The target is a DUF1934 domain-containing protein from Brevibacillus.

Target sequence: MQDVLLDLHSKQRSGGQLEEVTQRYHSKAVAKPSGWFFSYHESIGDVGEVRTVLKISDAEVTILRQGSLEMKQRFQSGVSTESIYHSPFGRFRMKVHTRRMQVTKEGNRPTAVDISYQLWLNDAYVGEVDLAFQLDWR

Starting minibinder: MPRYVVVQQLLPQILIVKDTRTGQFYLKIGVRLYELPPGDYDPDLRSLKEVDPDDYPELIEAVEEFYAER

The predicted pose of the binder on its target:
Amino acid sequence: MQDVLLDLHSKQRSGGQLEEVTQRYHSKAVAKPSGWFFSYHESIGDVGEVRTVLKISDAEVTILRQGSLEMKQRFQSGVSTESIYHSPFGRFRMKVHTRRMQVTKEGNRPTAVDISYQLWLNDAYVGEVDLAFQLDWR
Amino acid sequence: MPRYVVVQQLLPQILIVKDTRTGQFYLKIGVRLYELPPGDYDPDLRSLKEVDPDDYPELIEAVEEFYAER
Repeated sequence: MQDVLLDLHSKQRSGGQLEEVTQRYHSKAVAKPSGWFFSYHESIGDVGEVRTVLKISDAEVTILRQGSLEMKQRFQSGVSTESIYHSPFGRFRMKVHTRRMQVTKEGNRPTAVDISYQLWLNDAYVGEVDLAFQLDWR
Repeated sequence: MPRYVVVQQLLPQILIVKDTRTGQFYLKIGVRLYELPPGDYDPDLRSLKEVDPDDYPELIEAVEEFYAER
């Protein structure tokens, strides 16, 4: 396993309002026949920990979260997918239509992922999201 | 000791915030803010009480501090 710095940048547009969030994680990276897997942990407040796995392959990107929040979300260009977020604060249905997903590589290793998607939460339209991961291989 | 604490991040811009003084939870979706009542946690966003974030400056400050620490 290798240490990789993962920068997440999310832009959300809703009703003419733009919100940007940047978060940084220390991840462990592993290559498997099915793609690259990046795992990291986070603790939010006093509720518990969430382990996140980012799976990157040529055709799709999957975000899996386990712990105090449980979900699996798949992104694939032109595809609508649904997931259920399970948390101690509620169950939330997320629907995603992926407009575009692009993986950038240097040699065999991914260095960036860019995903543009539409988001619904519990059947309510939330907005347009541009999600970017930057992977700094150290 | 802060009154409001972010207790969950579902997505980068979707947060659950606890008012530690009253025990009330809030659901923040981008710029919009909703009361999230205790008990049944299968919320229908159309049935939640939406509140004006401008009436909750301490909550917004807590969210900004949460993002700054990450």

No binder here has been made or tested; all structures and binding effects are predictions.

Q: The binder's L10 rests against target Y85 and F92, and its Q13 hydrogen-bonds to target S10 and E19. How does predicted affinity change with L10→R and Q13→M?

A: It falls sharply, and the binder can no longer be placed reliably. Burying a charge among aromatic rings and removing a polar side chain could both contribute.

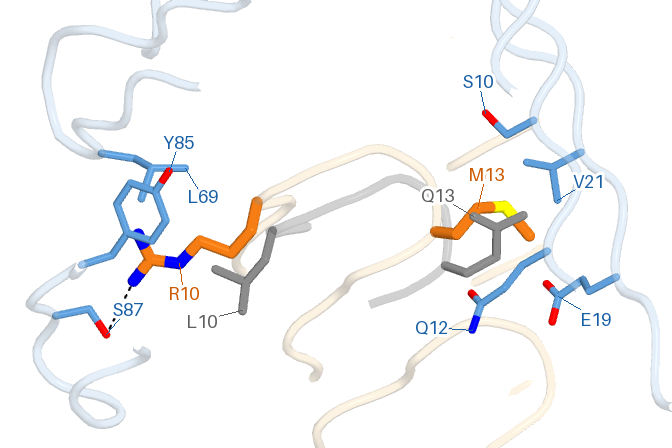
L10→R and Q13→M, with old side chains gray, new ones orange, and target residues, including S10, E19 and Y85, blue. Here and below, any dashes link polar atoms that lie close in one sampled model; the text goes by what most predictions agree on, which may be fewer bonds.

Q: Binder Y41 pairs backbones with target R91, while binder Y67 touches target V21. Do Y41→E and Y67→R weaken the starting binder?

A: No, predicted binding strengthens, and this design becomes the parent sequence. R67 keeps the V21 contact and adds a salt bridge to target E19, while E41 loses the backbone pairing. The bridge may explain the gain, though neither swap is tried alone.

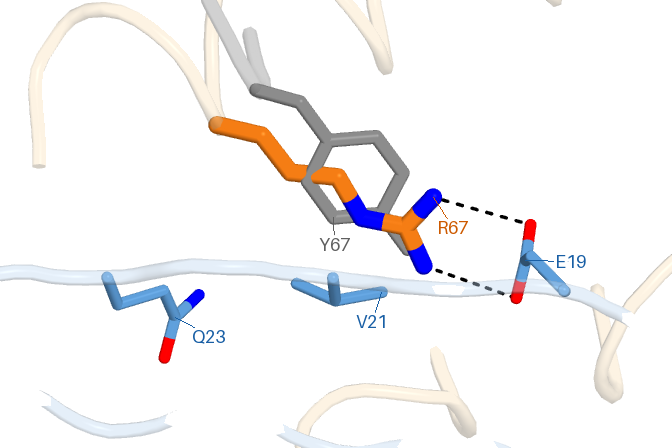
Y67→R beside target E19, V21 and Q23.

Q: Binder Q13 bonds to target S10 and E19, and binder I29 meets target V126. Do Q13→H and I29→V improve on the parent sequence?

A: Yes, modelled binding improves, and both swaps carry forward. H13 still bonds to S10 and E19 and also reaches target K11 and V129. V29 retains V126, and binder I14 settles against target M94 and L119. Together the swaps seem to allow a closer fit.

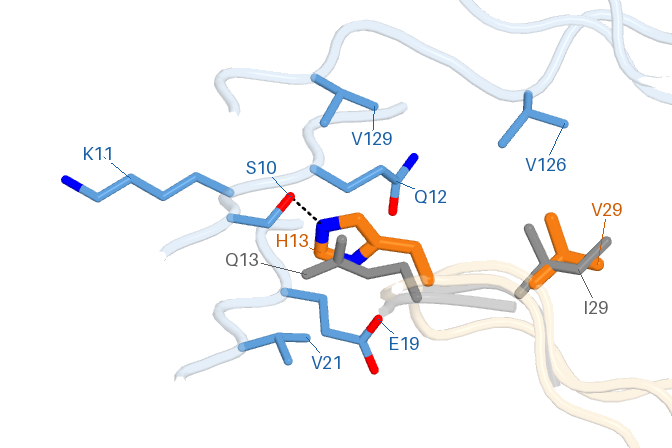
Q13→H and I29→V with target S10, E19, V126 and V129.

Q: Binder K18 has no lasting target contact, whereas binder L36 lies against target F89 and F92. Do K18→R and L36→K make a stronger partner?

A: No, a weaker one is predicted. R18 stays unengaged, and K36 bonds to the F89 backbone but loses F92. Lysine probably covers this aromatic patch less well than leucine.

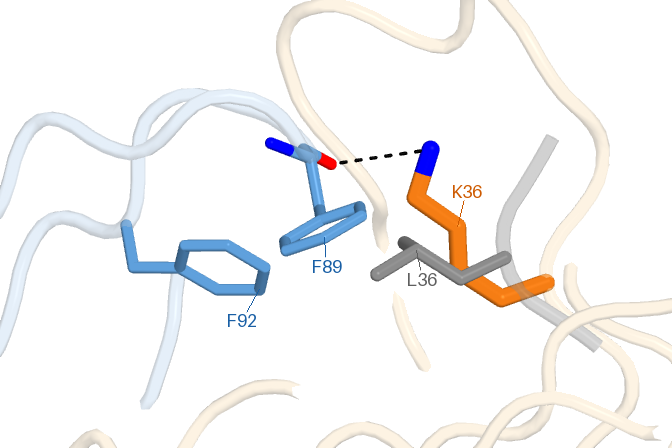
L36→K beside target F89 and F92.

Q: Binder D42 forms a salt bridge with target R91. What happens to predicted affinity when D42→E accompanies K18→R, away from the interface?

A: It holds steady, so the parent sequence stays. The longer E42 bridges to target R91 and R93 but gives up a bond to the R91 backbone, perhaps an even trade. K18→R appears tolerated, which points to L36→K in the previous design.

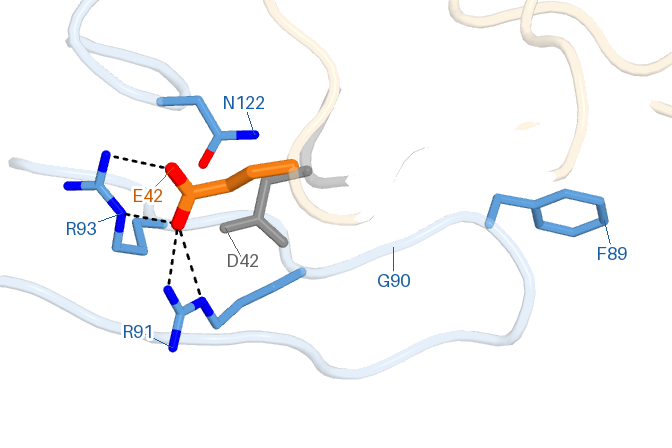
D42→E with target R91, R93 and N122.

Q: In the binder's loops, G30 grazes target Q12 and E19, and P37 grazes target F89. Do G30→R and P37→I weaken binding?

A: Yes, predicted binding is weaker. R30 hydrogen-bonds to target Q12 and Q17 and I37 adds little, while binder I14 leaves target M94 and L119. The new polar contacts may come at the cost of hydrophobic ones.

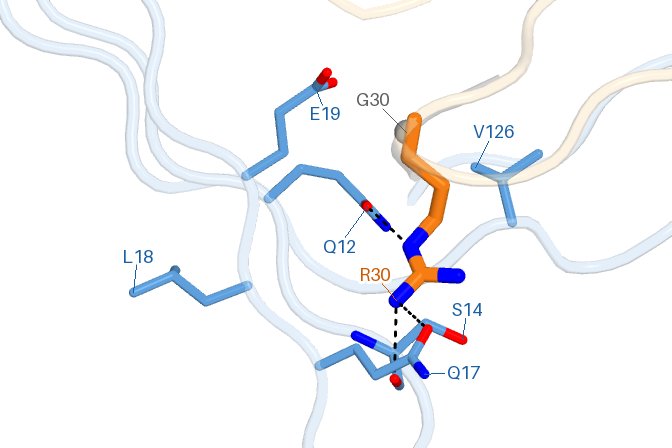
G30→R near target Q12, S14 and Q17.

Q: On the binder's strands, L11 touches target M94 and L119, and V29 touches target V126. Is binding improved by L11→H and V29→F?

A: No, it is expected to decline. H11 bonds to target Y117 and F29 spreads onto target L121, A124 and Y125, but binder L10 and I14 lose target M94. The rings may displace their neighbours.

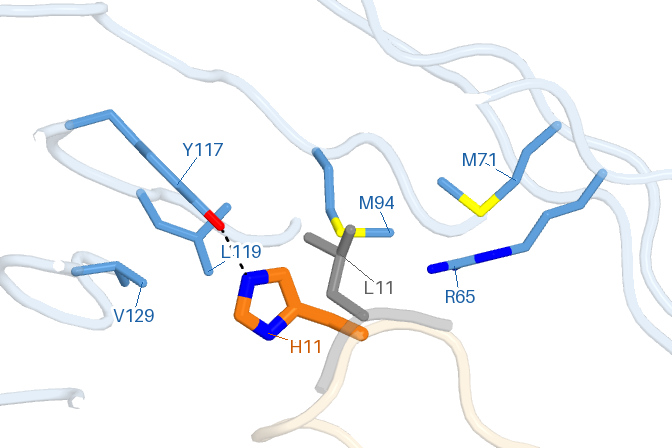
L11→H among target M94, Y117 and L119.

Q: Binder Q9 hydrogen-bonds to target Q23 and R65, and binder G30 skims target Q12. Would Q9→E and G30→Y give a stronger partner?

A: No, a far weaker one is predicted. E9 trades those bonds for a salt bridge to R65, and Y30 reaches target L119 and V126, while binder Q8 loses target S68 and L69. An acid near target E42, or bulk replacing glycine, could unseat the binder's first strand.

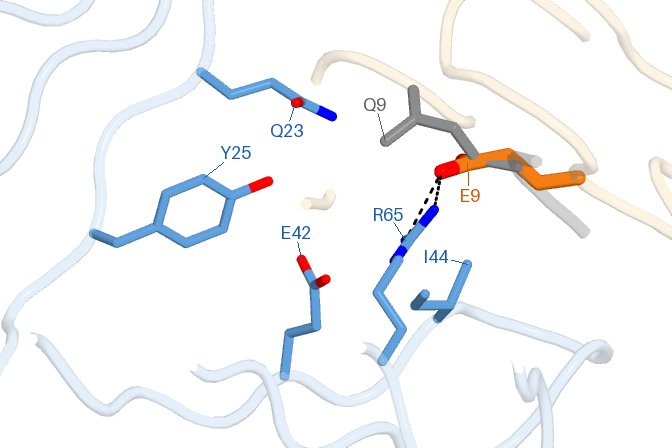
Q9→E with target Q23, E42 and R65.

Q: Binder L10 nestles among target Y85, F92 and M94, while binder D44 hardly meets target A124. How do L10→Q and D44→E affect predicted affinity?

A: It drops steeply. Q10 touches target M71 and Y85 but loses F92 and M94, and E44 remains peripheral. As with arginine earlier, a polar group in this hydrophobic site is the likely cause.

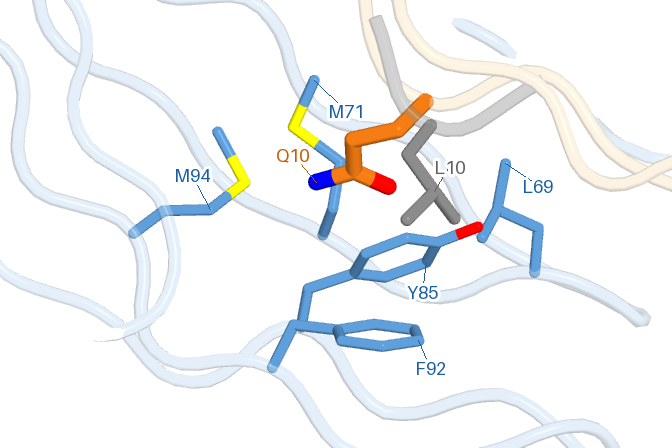
L10→Q among target M71, Y85, F92 and M94.

Q: Binder D40 brushes target G90, and the binder's terminal R70 engages target Q23, E42 and S43. Do D40→E and R70→Y make a weaker binder?

A: No, computed binding is about unchanged, and neither swap is kept. E40 stays marginal. Y70 loses the salt bridge to E42 but gains target R24 and Y25, which may compensate.

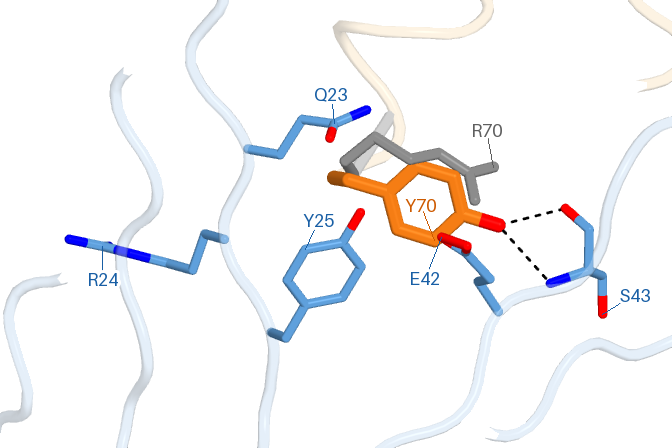
R70→Y beside target R24, Y25 and E42.

Q: Suppose D40→E instead accompanies R70→P, replacing the same arginine beside target Q23, E42 and S43. Does binding improve?

A: No, it is predicted to be on a par, and the parent sequence stands. P70 makes only glancing contact with target R24, suggesting that the arginine's contacts contribute little.

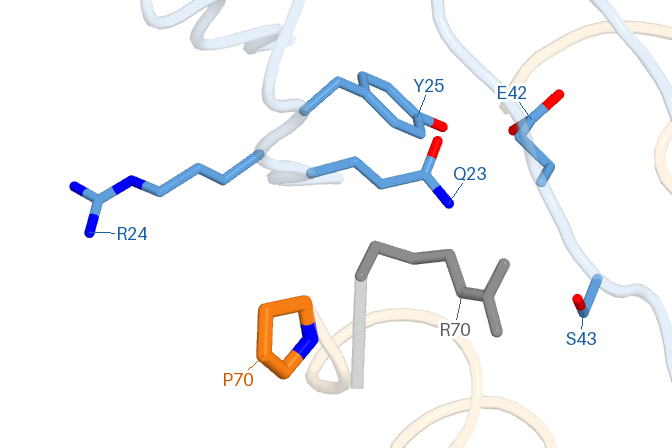
R70→P near target Q23, R24 and E42.

Q: Binder I16 contacts target F89 and F92, and binder G30 sits lightly by target Q12. Do I16→V and G30→N yield a stronger partner?

A: No, the modelled partner is weaker. The shorter V16 loses F92, and N30 bonds to the Q12 backbone. Binder I14 again leaves target M94 and L119, as in the G30→R design. Either swap could be responsible.

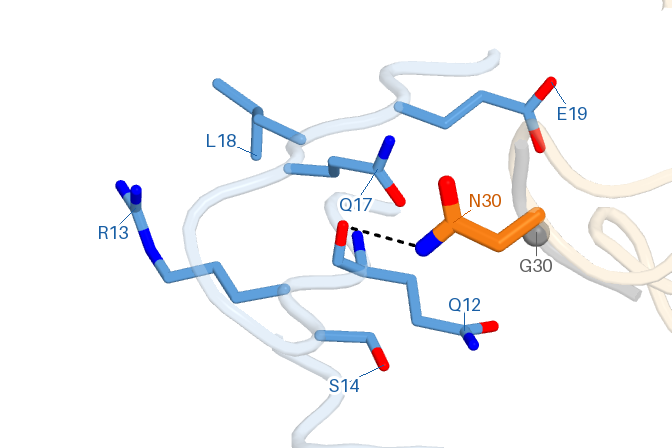
G30→N near target Q12 and E19.

Q: Binder L45 leans on target L121 and A124, and binder R70 bridges to target E42. Where does predicted affinity go with L45→A and R70→Y?

A: It falls a long way. Y70 hydrogen-bonds to E42, but A45 scarcely reaches the leucine's partners. Since R70→Y is tolerated alongside D40→E, the lost hydrophobic bulk at position 45 is probably to blame.

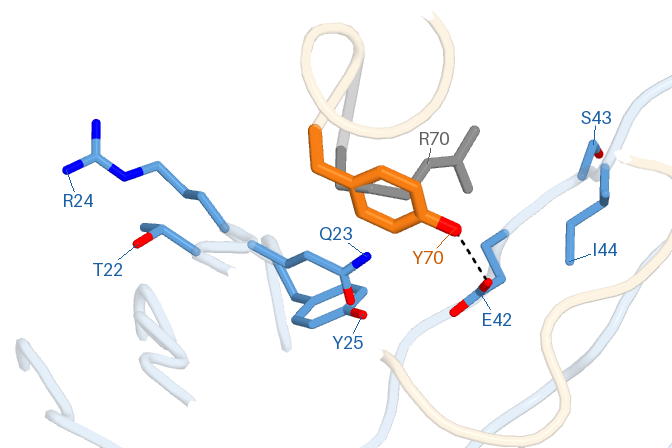
R70→Y with target Q23, Y25 and E42.

Q: Binder F25 touches target F89, and binder D42 pairs with target R91. Do F25→E and D42→Y weaken the interaction?

A: Yes, according to the prediction. E25 puts a charge against F89, while Y42 touches R91 without the salt bridge or backbone bond. Both changes are plausibly costly.

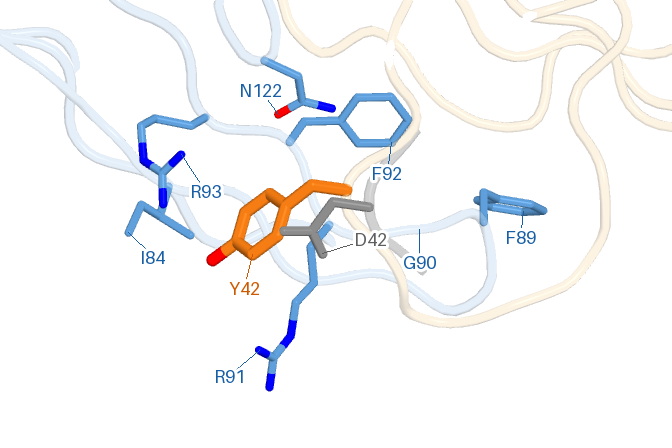
D42→Y beside target R91 and N122.

Q: Binder E41 only skirts target F89 and G90, next to the bridge from binder D42 to target R91. Do E41→D and D42→E improve binding?

A: No, expected binding is comparable, and the swaps are dropped. D41 pairs backbones with R91, and E42 bridges to target R91 and R93. Either acid seems to serve at position 42.

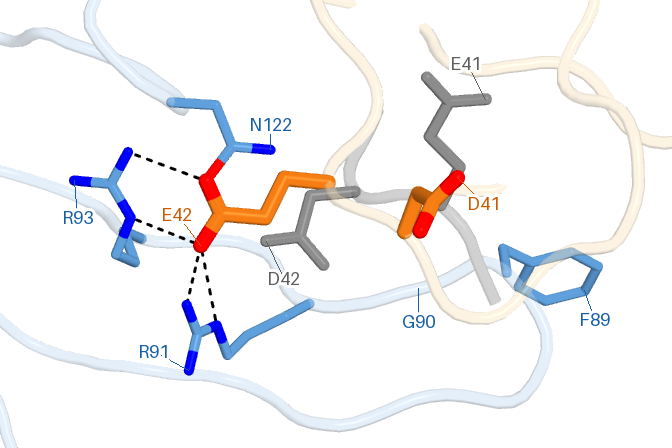
E41→D and D42→E with target R91 and R93.

Q: Binder H13 bonds to target S10 and E19, and binder I14 covers target M94 and L119. Would H13→W and I14→V make a stronger partner?

A: No, a weaker one is computed. W13 touches target Q12, L119 and V129 but loses both hydrogen bonds, and V14 shifts to target L121. Binder L11 also loses M94 and L119, suggesting that the whole turn fits less well.

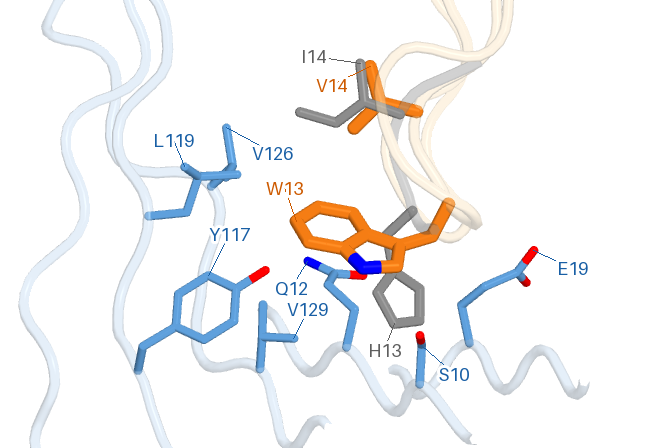
H13→W and I14→V near target S10, E19 and L119.

Q: Binder V6 grazes target I44, while binder Q8 bonds to the target's S68 backbone. What do V6→L and Q8→L do to predicted affinity?

A: It stays level, leaving the parent sequence in place. Binder L6 pairs backbones with target D46, and binder L8 lies against target V47, L69 and Y85. These contacts may offset the lost S68 bond.

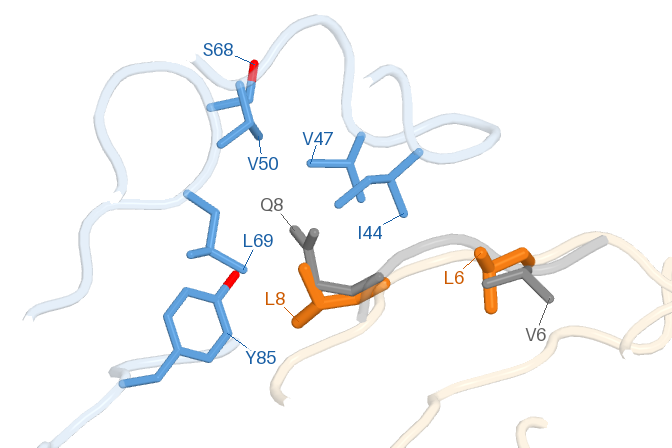
V6→L and Q8→L with target I44, V47, S68 and L69.

Q: Binder V7 is loosely beside target I44 and V47, and binder V31 meets target Q17 and E19. Do V7→L and V31→N weaken binding?

A: No, modelled binding is much the same, and neither is adopted. L7 makes backbone bonds with target D46 and V47, and N31 bonds to the target's L18 backbone. Binder Q8 loses target S68 and L69, perhaps cancelling the gains.

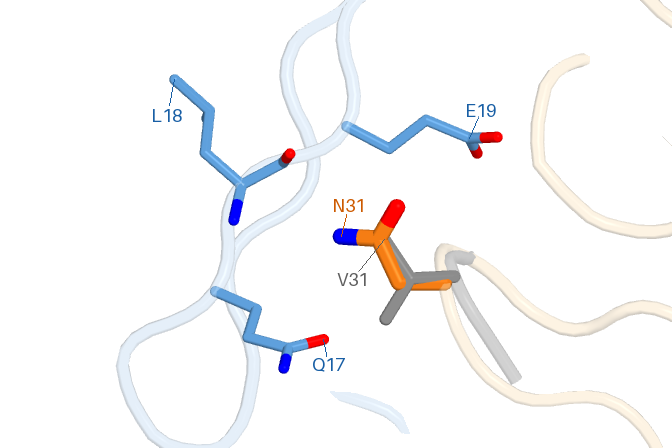
V31→N beside target Q17, L18 and E19.

Q: Binder Q9 bonds to target Q23, and binder P43 rests on target G90 and F92. Do Q9→D and P43→Q give a stronger partner than the parent sequence?

A: No, the prediction is a weaker one. Q43 adds a bond to the target's F89 backbone, but D9 loses Q23 and sits close to the negative target E42. Repulsion would fit both acids tried here, though neither is isolated.

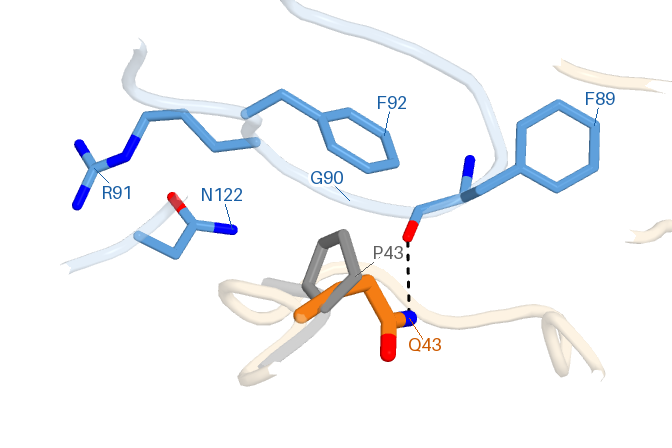
P43→Q with target F89, F92 and N122.

The best design overall carries Q13→H, I29→V, Y41→E and Y67→R. It has a confidently modelled interface and is predicted to bind far better than the start.

Final sequence: MPRYVVVQQLLPHILIVKDTRTGQFYLKVGVRLYELPPGDEDPDLRSLKEVDPDDYPELIEAVEEFRAER

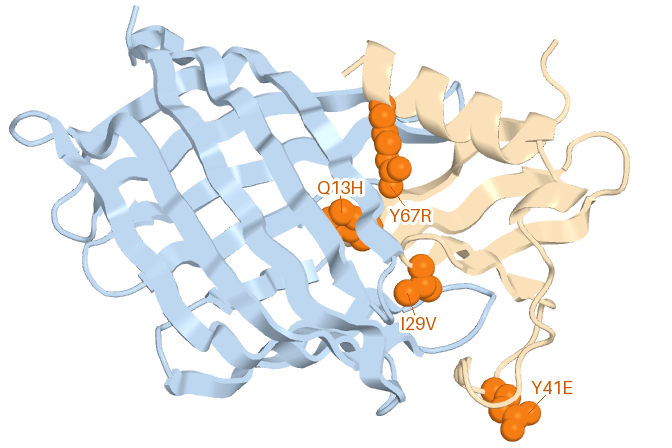
The final complex, with the target pale blue, the binder pale orange and the changed side chains as orange spheres.

The predictions favor a hydrophobic centre: binder L10, L11 and I14 against the target surface formed by Y85, F92, M94 and L119; binder I16, F25 and L36 around target F89; and a full-sized leucine at binder position 45 against target L121 and A124. Around it they favor neutral Q9, hydrogen-bonding H13 and compact V29 in the binder, with an acid at position 42 facing target R91 and arginine at 67 facing target E19. Binder positions 6 to 8, 31, 40 and 70 appear tolerant.

Because the swaps come in pairs, these preferences are inferences. They argue against polar groups in the hydrophobic patches, acids at binder position 9, larger rings at 13 or 29, and replacing binder G30. Extra contacts at the rim seem not to help when central ones loosen.